The binder covers a surface of helices, loops and short strand segments on a fumarylacetoacetate hydrolase family protein from Actinomycetota. This surface mixes hydrophobic side chains, charged groups and exposed backbone.

Target sequence: MRIARFTVDGGDPRIGLVEGTSVAEVPTAPDAIAVLNEPDRYPASGPTHALDAVTLLHPYDPNSIFAVGLNYRSHADEVGDVVPTEPMFFMKPNTAATGPGGPVVRPATVRQLDYEAELGLVIGQEGTVAGLVVTDDVSARDFLSDRQFIRMKAPDTFCPFGPWITSIDAVADPYDLAIRLWVDGELRQDSTTKDMVFSFDEILSALGESVRARNGDLILTGTPAGVGLAATPQVWLEPGQTVRVEIEGLGVIEHRVVDA

The starting design is a largely helical minibinder of 80 residues: GEEERREILERILNIWDASSPGTRQAYREFLQKFYGVPPFDNDIEEALKDRSAEELEEIILDFRFIYAFSPPGTEERRRR

Folding the sequences together gives this model.
């Protein structure tokens, strides 16, 4: 199933199920996570809307946002002491979350704004992966050398995600999905989730040594090659540009960059 | 000691060699800011020649974190 949070004509947020080009309201649902956890309890008994006639919001408010670095095989994997043998974690605060339409706000202090297409894991009530989302792990590379990683990852709007939650049972193989990112129609990232180094179970097991995954946690699973930092010459996101992220079977998020 | 220092330095060199030009620039800026290392181009071994094993242990930790936040480029794709 595909579970969206949306508005119609600027009204109150609603929960619905996406089918093809339409969304049917789930009027009894308190939030998208409740539908994800107990789908039989929350029937899509409400009105249906054309998908292009609604405004999509980020599908839910994350409890915590965890993220994994160094999780794609787009560099020398044989360098054992260099590449960690376990996931490297960091956090974005839940206040970084924003809708699949953005905007992404560039802070006044940032000139090296960068994109990172990532498969997002939605954790259900049993502490396991219950759903998948498209995310952008927006990064301010200005602070890469400063030991101030919170400045790089934590600003408001630095985690656009959606367009909806795709339940895990609707995805035949989450380790074989095309993952792509464009900036103003120019392809910048083009990879596959089969190139991830760590499985969902390995990520959850490693996180669980310190922090138990909880209902509504969002886990960003790393980004493939093609970020702006690594380009020659380097490329940065500028105000007025649009970032589009697509993961096969999960939909598309598309957000514009604006100045603070 | 001398052997320990050299082993840690070699691990730092491996991280450097695996990193993109943009990430290498972040290492230079980090070393200048926190260790007073003068500007250098690509001879990181020379740049770190006077660092103790203890300093190199701290440096490798920061290099690993910088590396983790610096996804690699698409050189393989661009070269194909």
């Amino acid at each position: 199933m595909r579970i969206a949070r949306f508005t119609v004509d600027g009204g109150d947020p609603r929960i619905g199920l996406v089918e093809g080009t339409s969304v049917a309201e789930v009027p009894t649902a308190p939030d998208a996570i409740a539908v994800l956890n107990e789908p039989d309890r929350y029937p899509a008994s409400g009105p249906t809307h054309a998908l292009d006639a609604v405004t999509l919001l980020h599908p839910y408010d994350p409890n915590s946002i965890f993220a994994v670095g160094l999780n794609y095989r787009s560099h020398a994997d044989e360098v054992g002491d260099v590449v960690p043998t376990e996931p490297m974690f960091f956090m974005k605060p839940n206040t970084a979350a924003t809708g699949p339409g953005g905007p992404v706000v560039r802070p006044a202090t940032v000139r090296q704004l960068d994109y990172e297409a990532e498969l997002g894991l939605v954790i259900g009530q049993e502490g396991t992966v219950a759903g998948l989302v498209v995310t952008d792990d927006v990064s301010a590379r200005d602070f890469l050398s400063d030991r101030q990683f919170i400045r790089m990852k934590a600003p408001d709007t630095f985690c656009p995600f959606g367009p909806w939650i795709t339940s895990i049972d609707a995805v035949a193989d989450p380790y074989d999905l095309a993952i792509r990112l464009w900036v103003d129609g120019e392809l910048r990232q083009d990879s596959t989730t089969k190139d991830m180094v760590f499985s969902f179970d390995e990520i959850l097991s490693a996180l669980g040594e310190s922090v138990r995954a909880r209902n509504g946690d969002l886990i960003l699973t790393g980004t493939p090659a093609g970020v702006g930092l690594a380009a020659t010459p380097q490329v940065w996101l500028e105000p007025g540009q649009t970032v589009r992220v697509e993961i096969e079977g999960l939909g598309v998020i598309e957000h514009r960059v604006v100045d603070a | 000691g001398e052997e320990e220092r050299r082993e840690i330095l070699e691990r730092i060199l491996n991280i450097w060699d695996a990193s993109s030009p943009g990430t290498r620039q972040a290492y230079r800026e980090f070393l200048q800011k926190f260790y007073g290392v003068p500007p250098f181009d690509n001879d990181i071994e020379e740049a770190l020649k006077d660092r103790s094993a203890e300093e190199l242990e701290e440096i490798i930790l920061d290099f690993r974190f910088i590396y983790a936040f610096s996804p690699p480029g698409t050189e393989e794709r661009r070269r194909r």

All structures and binding outcomes described here are computed predictions, not measurements. Each trial mutates the best design so far, called the incumbent, and is compared with it. Mutations are always in the binder, and target residues are identified as such.

## Trial 1: positions 18 and 65

The mutations are p.Ala18Trp in helix 1, where alanine rests on target Val82, and p.Phe65Lys in helix 4, where phenylalanine lies against target Met88 and Phe149. Computed scoring of the pair against the target places it far below the starting design, which remains the incumbent. No reliable binding pose emerges. Putting a charge into a hydrophobic contact is a plausible cause, although this trial cannot separate the two mutations.

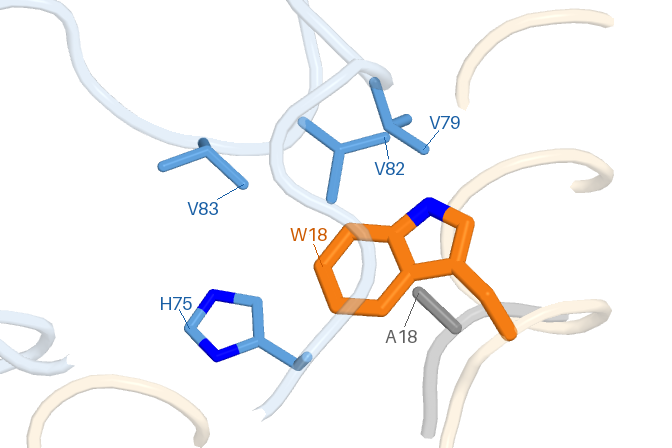
The p.Ala18Trp site, with the variant laid onto the earlier pose, showing the old side chain in gray, the new in orange and target His75, Val79, Val82 and Val83 in blue. Here and below, any dashes link polar atoms that lie close in one sampled model; the description keeps to bonds found in a majority of the models.

## Trial 2: positions 30 and 77

In helix 2, p.Phe30His replaces a ring contacting target Ser145 and Arg147; in helix 5, p.Arg77Asn replaces a side chain grazing target Arg188. If both go ahead, the incumbent is expected to be roughly matched as a binder, so neither is kept. His30 retains target Arg147 and hydrogen-bonds to the target backbone at Ser145, as Asn77 does at Ala230. These bonds may merely repay the cost of removing water from polar groups.

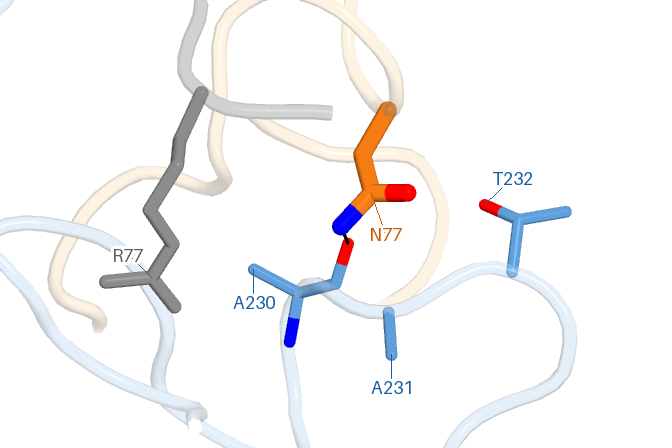
The p.Arg77Asn site with target Ala230, Ala231 and Thr232, the old binder laid onto the new pose.

## Trial 3: positions 60 and 77

This trial pairs p.Ile60Leu, at a helix 4 position without persistent target contact, with p.Arg77Asp, which reverses the charge near target Arg188. Of note, the pair improves predicted affinity, and both mutations are carried forward. Leu60 stays off the interface, while Asp77 brushes target Ala230, Ala231 and Thr232. Binder Asp62, Arg78 and Arg80 gain packing against target Arg147, His75 and Thr232, respectively. The arginine-rich tail may settle better with one arginine made acidic, but neither mutation can be credited alone.

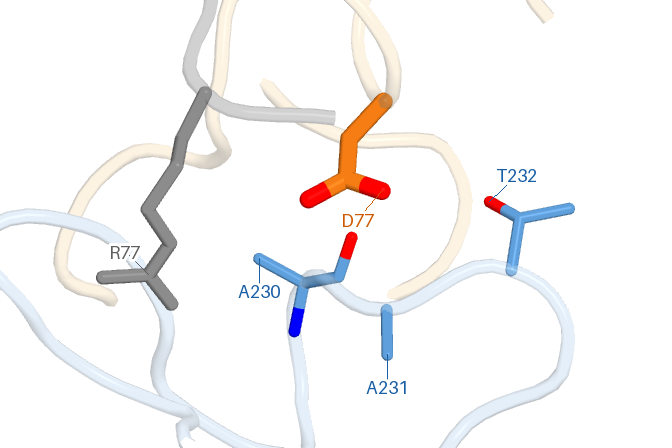
The p.Arg77Asp site with target Ala230, Ala231 and Thr232, the old binder laid onto the new pose.

## Trial 4: positions 30 and 69

Here p.Phe30Ala removes a ring from target Arg147, and p.Phe69Met alters the helix 4 residue lodged among target Phe90, Phe149, Met152 and Lys153. With these mutations, the modelled association seems to improve, and both enter the incumbent. Met69 loses target Lys153 but keeps the hydrophobic partners and a backbone hydrogen bond to target Arg141. Ala30 only skims target Ser145, and binder Tyr35 gains a hydrogen bond to target Arg147. Flexible methionine may fit the pocket better, or alanine may make room for the tyrosine bond.

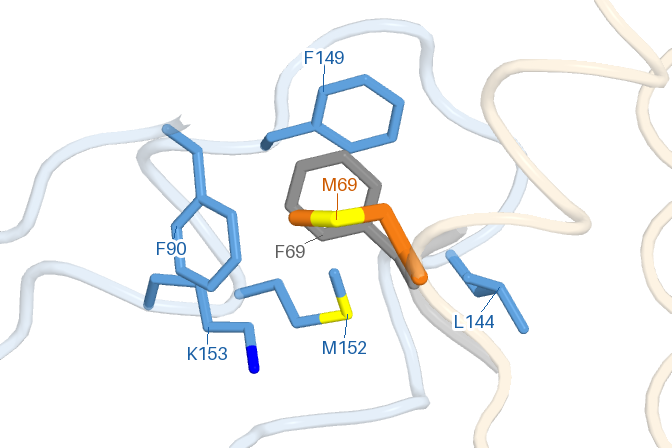
The p.Phe69Met site with target Phe90, Leu144, Phe149, Met152 and Lys153.

## Trial 5: position 67

The mutation p.Tyr67Phe removes the hydroxyl from a helix 4 ring lying against target Leu70 and Val82. Computed scoring places it about level with the incumbent, which is retained. Phenylalanine keeps both contacts, suggesting that the hydroxyl contributes little in this design.

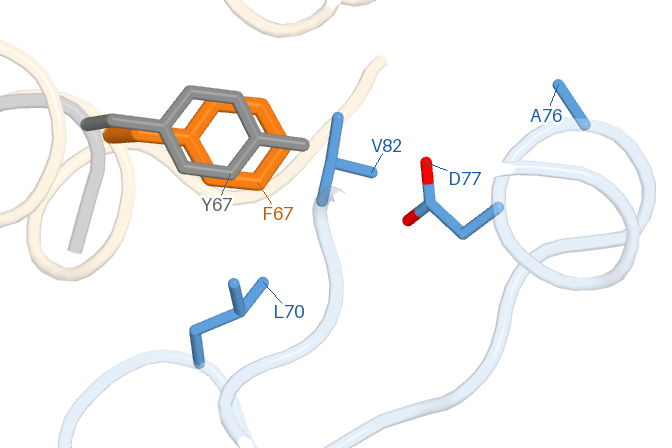
The p.Tyr67Phe site with target Leu70, Ala76, Asp77 and Val82.

## Trial 6: positions 34 and 80

In helix 2, p.Phe34Arg replaces a ring covering target Asp146 and Arg147. At the C terminus, p.Arg80Leu replaces a residue that contacts target Thr232 and hydrogen-bonds to its backbone. If both go ahead, the incumbent is predicted to be the better binder, so it stays. Arg34 sits near target Arg147, and Leu80 keeps only the packing. Binder Ala26, Glu29 and Tyr35 lose contacts with target Leu144, Ser145 and Arg147, respectively. Charge repulsion may be displacing helix 2.

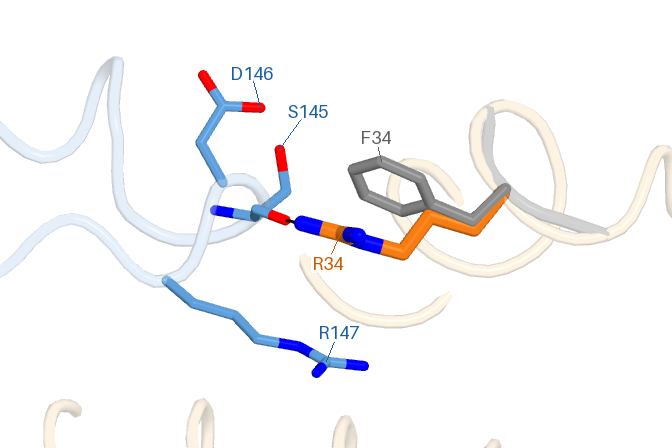
The p.Phe34Arg site with target Ser145, Asp146 and Arg147, the old binder laid onto the new pose.

## Trial 7: positions 18 and 39

The mutations are p.Ala18Asn, where alanine now meets target Val79 and Val82, and p.Pro39Asp, in a loop position with no lasting target contact. The pair leaves predicted affinity essentially as is and is not adopted. Asn18 lightly touches target Ala76 and both valines, while Asp39 remains uninvolved. Both positions appear tolerant of a polar side chain.

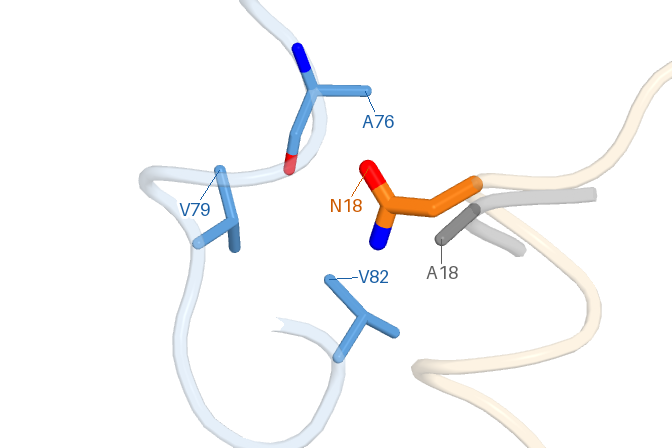
The p.Ala18Asn site with target Ala76, Val79 and Val82.

## Trial 8: positions 18 and 65

Now p.Ala18Asn, beside the same target valines, accompanies p.Phe65Ile, at the contact with target Met88 and Phe149. With this pair, the modelled association seems to hold, and the incumbent is unchanged. Asn18 grazes target Val79, Ile65 keeps target Phe149, and binder Met69 picks up target Met88. Isoleucine probably suffices because it keeps the patch hydrophobic, unlike the lysine of trial 1.

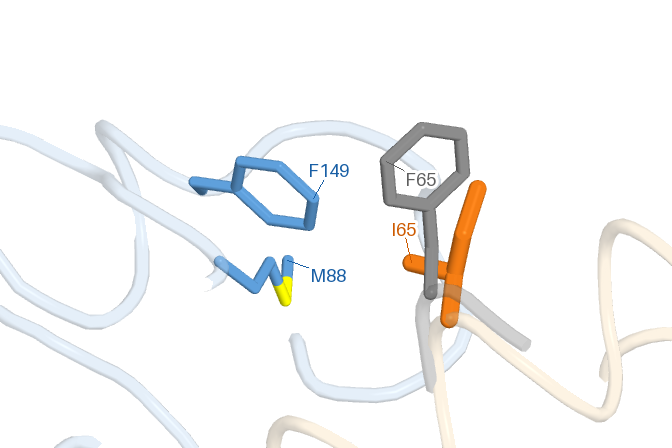
The p.Phe65Ile site with target Met88 and Phe149.

## Trial 9: positions 22 and 80

In helix 2, p.Gly22His adds a side chain where glycine just reaches target Leu229 and Gln234, while p.Arg80Leu again replaces the arginine bonded to target Thr232. Computed scoring places the pair far below the incumbent, and it is dropped. His22 presses against target Gln234, Leu80 scarcely reaches target Thr232, and binder Ser20 and Thr74 lose target Ala230 and Ala225. Added bulk at position 22 may hold the binder away from this stretch of the target.

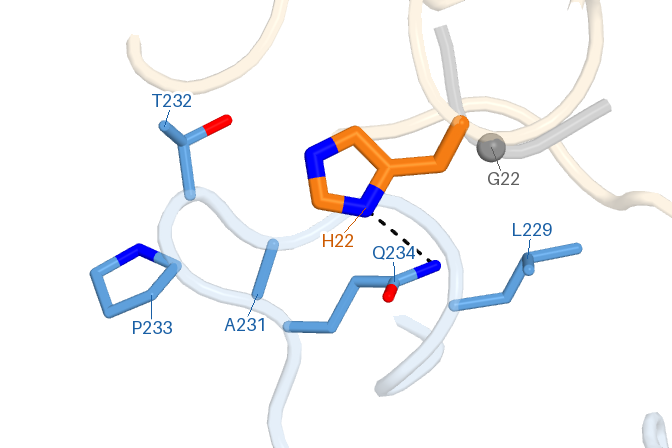
The p.Gly22His site with target Leu229, Ala231, Thr232, Pro233 and Gln234.

## Trial 10: positions 68 and 80

The mutation p.Ala68Leu enlarges a helix 4 residue touching target Met88, alongside p.Arg80Leu at the contact with target Thr232. If both go ahead, the incumbent is expected to be about equalled, so it stands. Leu68 contacts target Leu70, Pro84 and Met88 and makes a main-chain hydrogen bond with that leucine, while Leu80 disengages. A gain and a loss may cancel, or both may be small. The result points toward His22 as the main liability in trial 9.

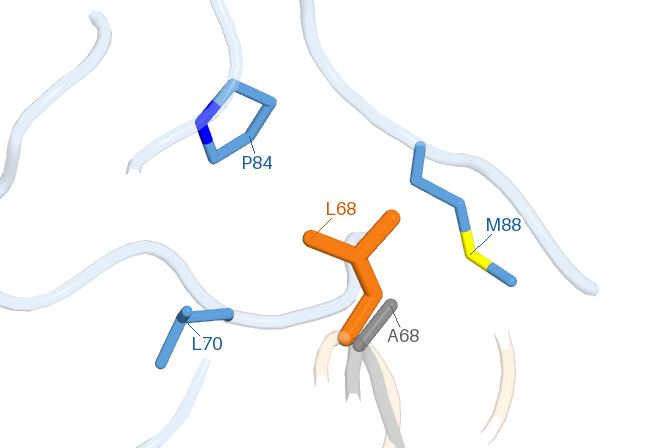
The p.Ala68Leu site with target Leu70, Pro84 and Met88.

## Trial 11: positions 22 and 26

Two small helix 2 residues grow: p.Gly22Leu near target Leu229 and Gln234, and p.Ala26His where alanine sits on target Leu144. Together they greatly weaken predicted affinity and are discarded. The variant cannot be placed on the target with confidence. Crowding along a closely fitting helix face is a reasonable inference, with each mutation's share unknown.

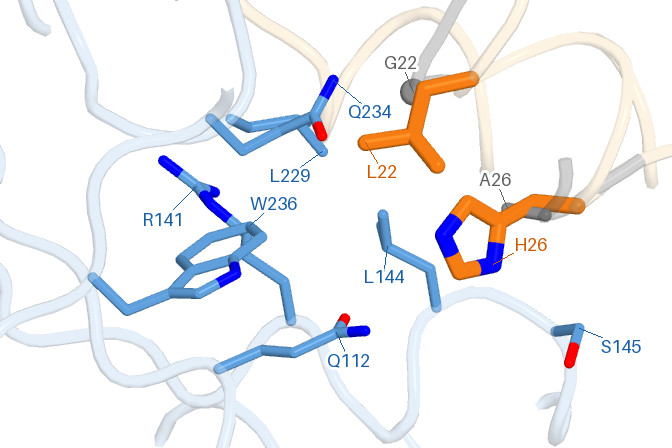
The p.Ala26His and p.Gly22Leu sites with target residues including Leu144, Ser145, Leu229 and Gln234.

## Trial 12: positions 18 and 22

This trial combines p.Ala18Met, at the contact with target Val79 and Val82, and p.Gly22Gln, next to target Leu229 and Gln234. With these mutations, the modelled association seems to deteriorate sharply, and the incumbent stays. Met18 contacts target Val82, while Gln22 meets target Gln234 and hydrogen-bonds to the backbone of target Ala231. As in trial 9, binder Ser20 loses target Ala230, suggesting that a new bond does not compensate for bulk at position 22.

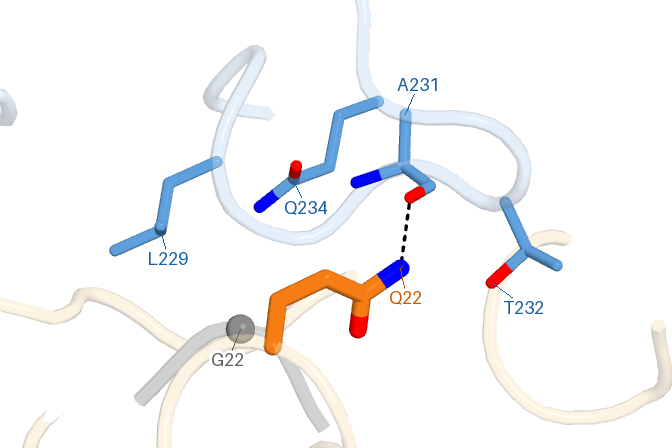
The p.Gly22Gln site with target Leu229, Ala231, Thr232 and Gln234.

## Trial 13: positions 18 and 62

Here p.Ala18Met, beside the target valines, joins p.Asp62Ala, at a helix 4 residue salt-bridged to target Arg147. The combination weakens predicted affinity and is not kept. Met18 lies against target Ala76, Gly80 and Val82. Ala62 still touches target Arg147 but cannot pair with its charge, and binder Phe34 and Tyr35 lose their hold on that arginine. Disruption of this network is the likelier cause, though it is not tested alone.

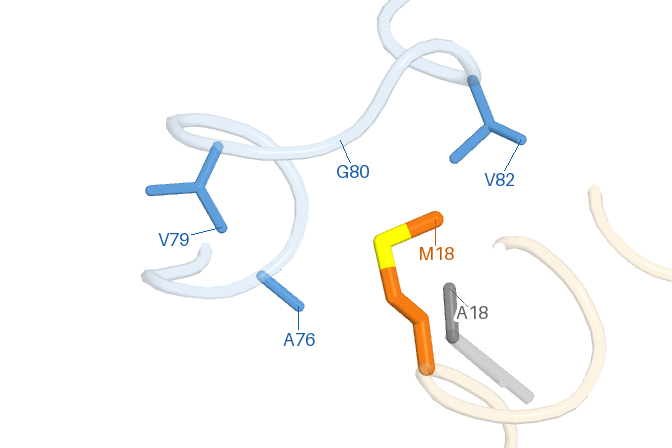
The p.Ala18Met site with target Ala76, Val79, Gly80 and Val82.

## Trial 14: positions 78 and 80

In helix 5, p.Arg78Tyr replaces a residue skimming target Ser74, His75 and Ala76, while p.Arg80Asn replaces the partner of target Thr232. Computed scoring places the pair roughly level with the incumbent, which is retained. Tyr78 settles against target His75, and Asn80 makes no consistent contact. Neither arginine appears essential.

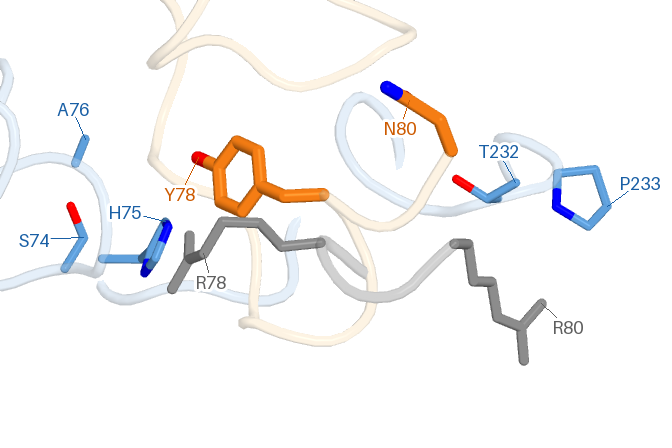
The p.Arg78Tyr and p.Arg80Asn sites with target Ser74, His75, Ala76, Thr232 and Pro233.

## Trial 15: position 18

The mutation p.Ala18Trp is now made alone, at the contact with target Val79 and Val82. If it goes ahead, the incumbent is predicted to be approximately matched, so alanine stays. Trp18 finds room against target Ala76 and Val79. This tolerance implicates Lys65 in trial 1, although the surrounding design has since changed.

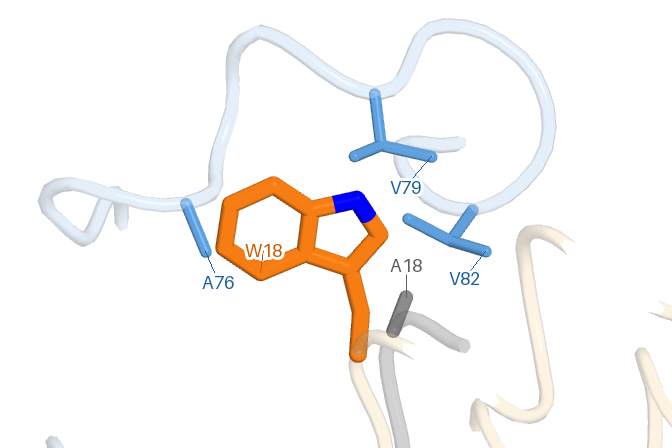
The p.Ala18Trp site with target Ala76, Val79 and Val82.

## Trial 16: position 34

The single mutation p.Phe34Lys replaces the ring over target Asp146 and Arg147. With it, the modelled association seems to deteriorate, and phenylalanine is kept. Lys34 hydrogen-bonds to the backbone of target Ser145 but brings positive charge close to target Arg147. Binder Ala26, Glu29 and Tyr35 lose the same contacts as in trial 6, supporting the inference that exchanging this ring for a cation unsettles helix 2.

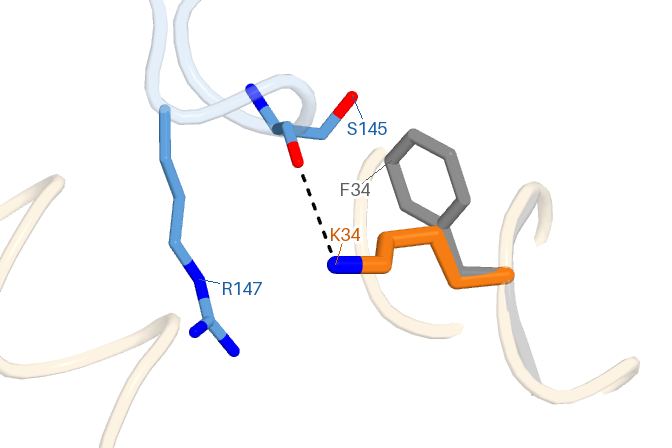
The p.Phe34Lys site with target Ser145 and Arg147, the old binder laid onto the new pose.

## Trial 17: positions 22 and 66

The mutations are p.Gly22Ser, near target Leu229 and Gln234, and p.Ile66Gln, where a helix 4 isoleucine rests on target Leu144. The pair severely weakens predicted affinity and is set aside. No dependable pose is available to explain the loss. Even serine may crowd position 22, or polar glutamine may cover the target leucine poorly.

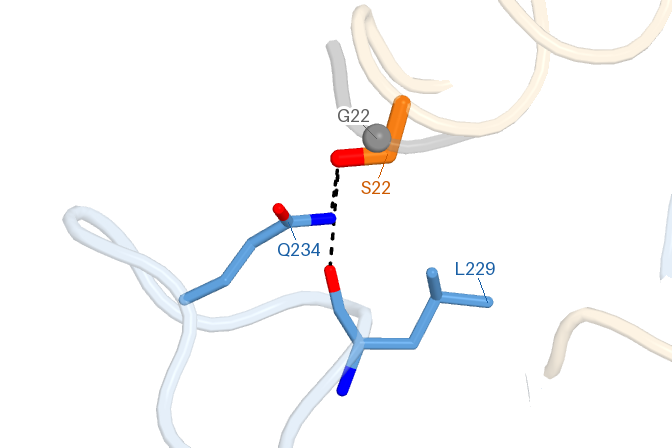
The p.Gly22Ser site with target Leu229 and Gln234.

## Trial 18: position 14

In helix 1, p.Asn14Arg lengthens a residue in marginal contact with target Val79, Asp81 and Val82. Computed scoring places it above the incumbent, and it is carried forward. Arg14 forms a salt bridge with target Asp81 and lies along target Val82, which binder Arg11 now also contacts. Binder Tyr67 trades that valine for hydrogen bonds with target His75. Arginine probably suits the site because its charged tip reaches the acid while its aliphatic stem covers the valine.

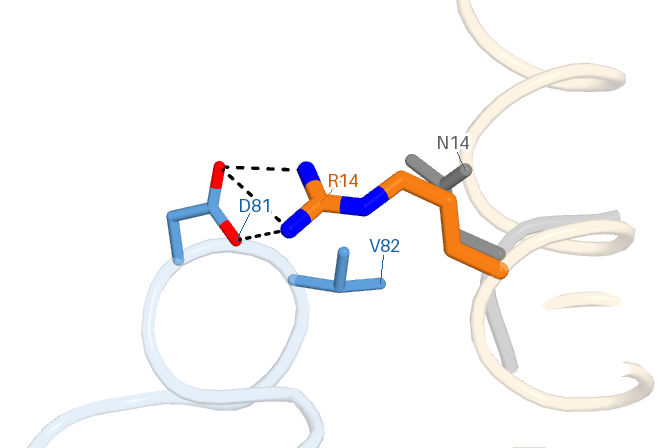
The p.Asn14Arg site with target Asp81 and Val82.

## The final design and the target's preferences

The best design overall is that of trial 18, which carries p.Asn14Arg, p.Phe30Ala, p.Ile60Leu, p.Phe69Met and p.Arg77Asp. It is predicted to bind far better than the starting design, and its interface is modelled with confidence.

Final sequence: GEEERREILERILRIWDASSPGTRQAYREALQKFYGVPPFDNDIEEALKDRSAEELEEILLDFRFIYAMSPPGTEEDRRR

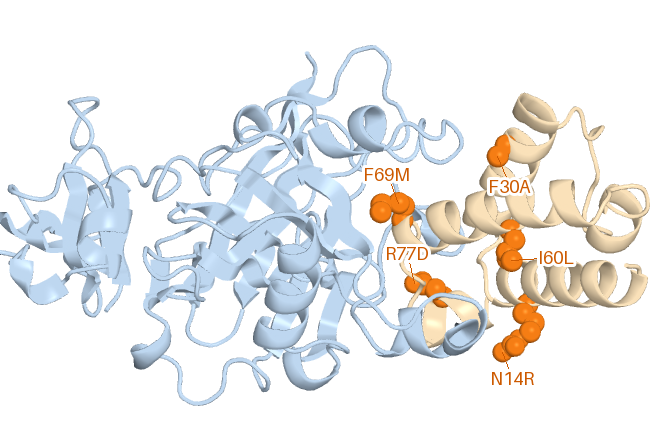
The whole final complex, with the target in pale blue, the binder in pale orange and side chains that differ from the start as orange spheres.

The predictions favor a hydrophobic face on binder helix 4. Met69 sits among target Phe90, Phe149 and Met152, supported by nonpolar residues at 65, 66 and 68 and an aromatic ring at 67. The following Pro71 and Pro72 fit against the target loop from Thr223 to Val227. Around this core, the favored side chains complement the target's charges: arginine at 14 for target Asp81, lysine at 33 for target Asp146, and Asp62, Phe34 and Tyr35 around target Arg147. Small residues are favored at 22 and 26, where helix 2 approaches closely. Ala30, Leu60, Met69 and Asp77 are supported only as members of pairs, while positions 18, 39, 78 and 80 appear permissive.

The predictions disfavor positive charge at 34. With less certainty, because the evidence comes from paired mutations, they also disfavor any side chain in place of Gly22, bulk at 26, loss of the acid at 62, and a charged or polar residue at 65 or 66.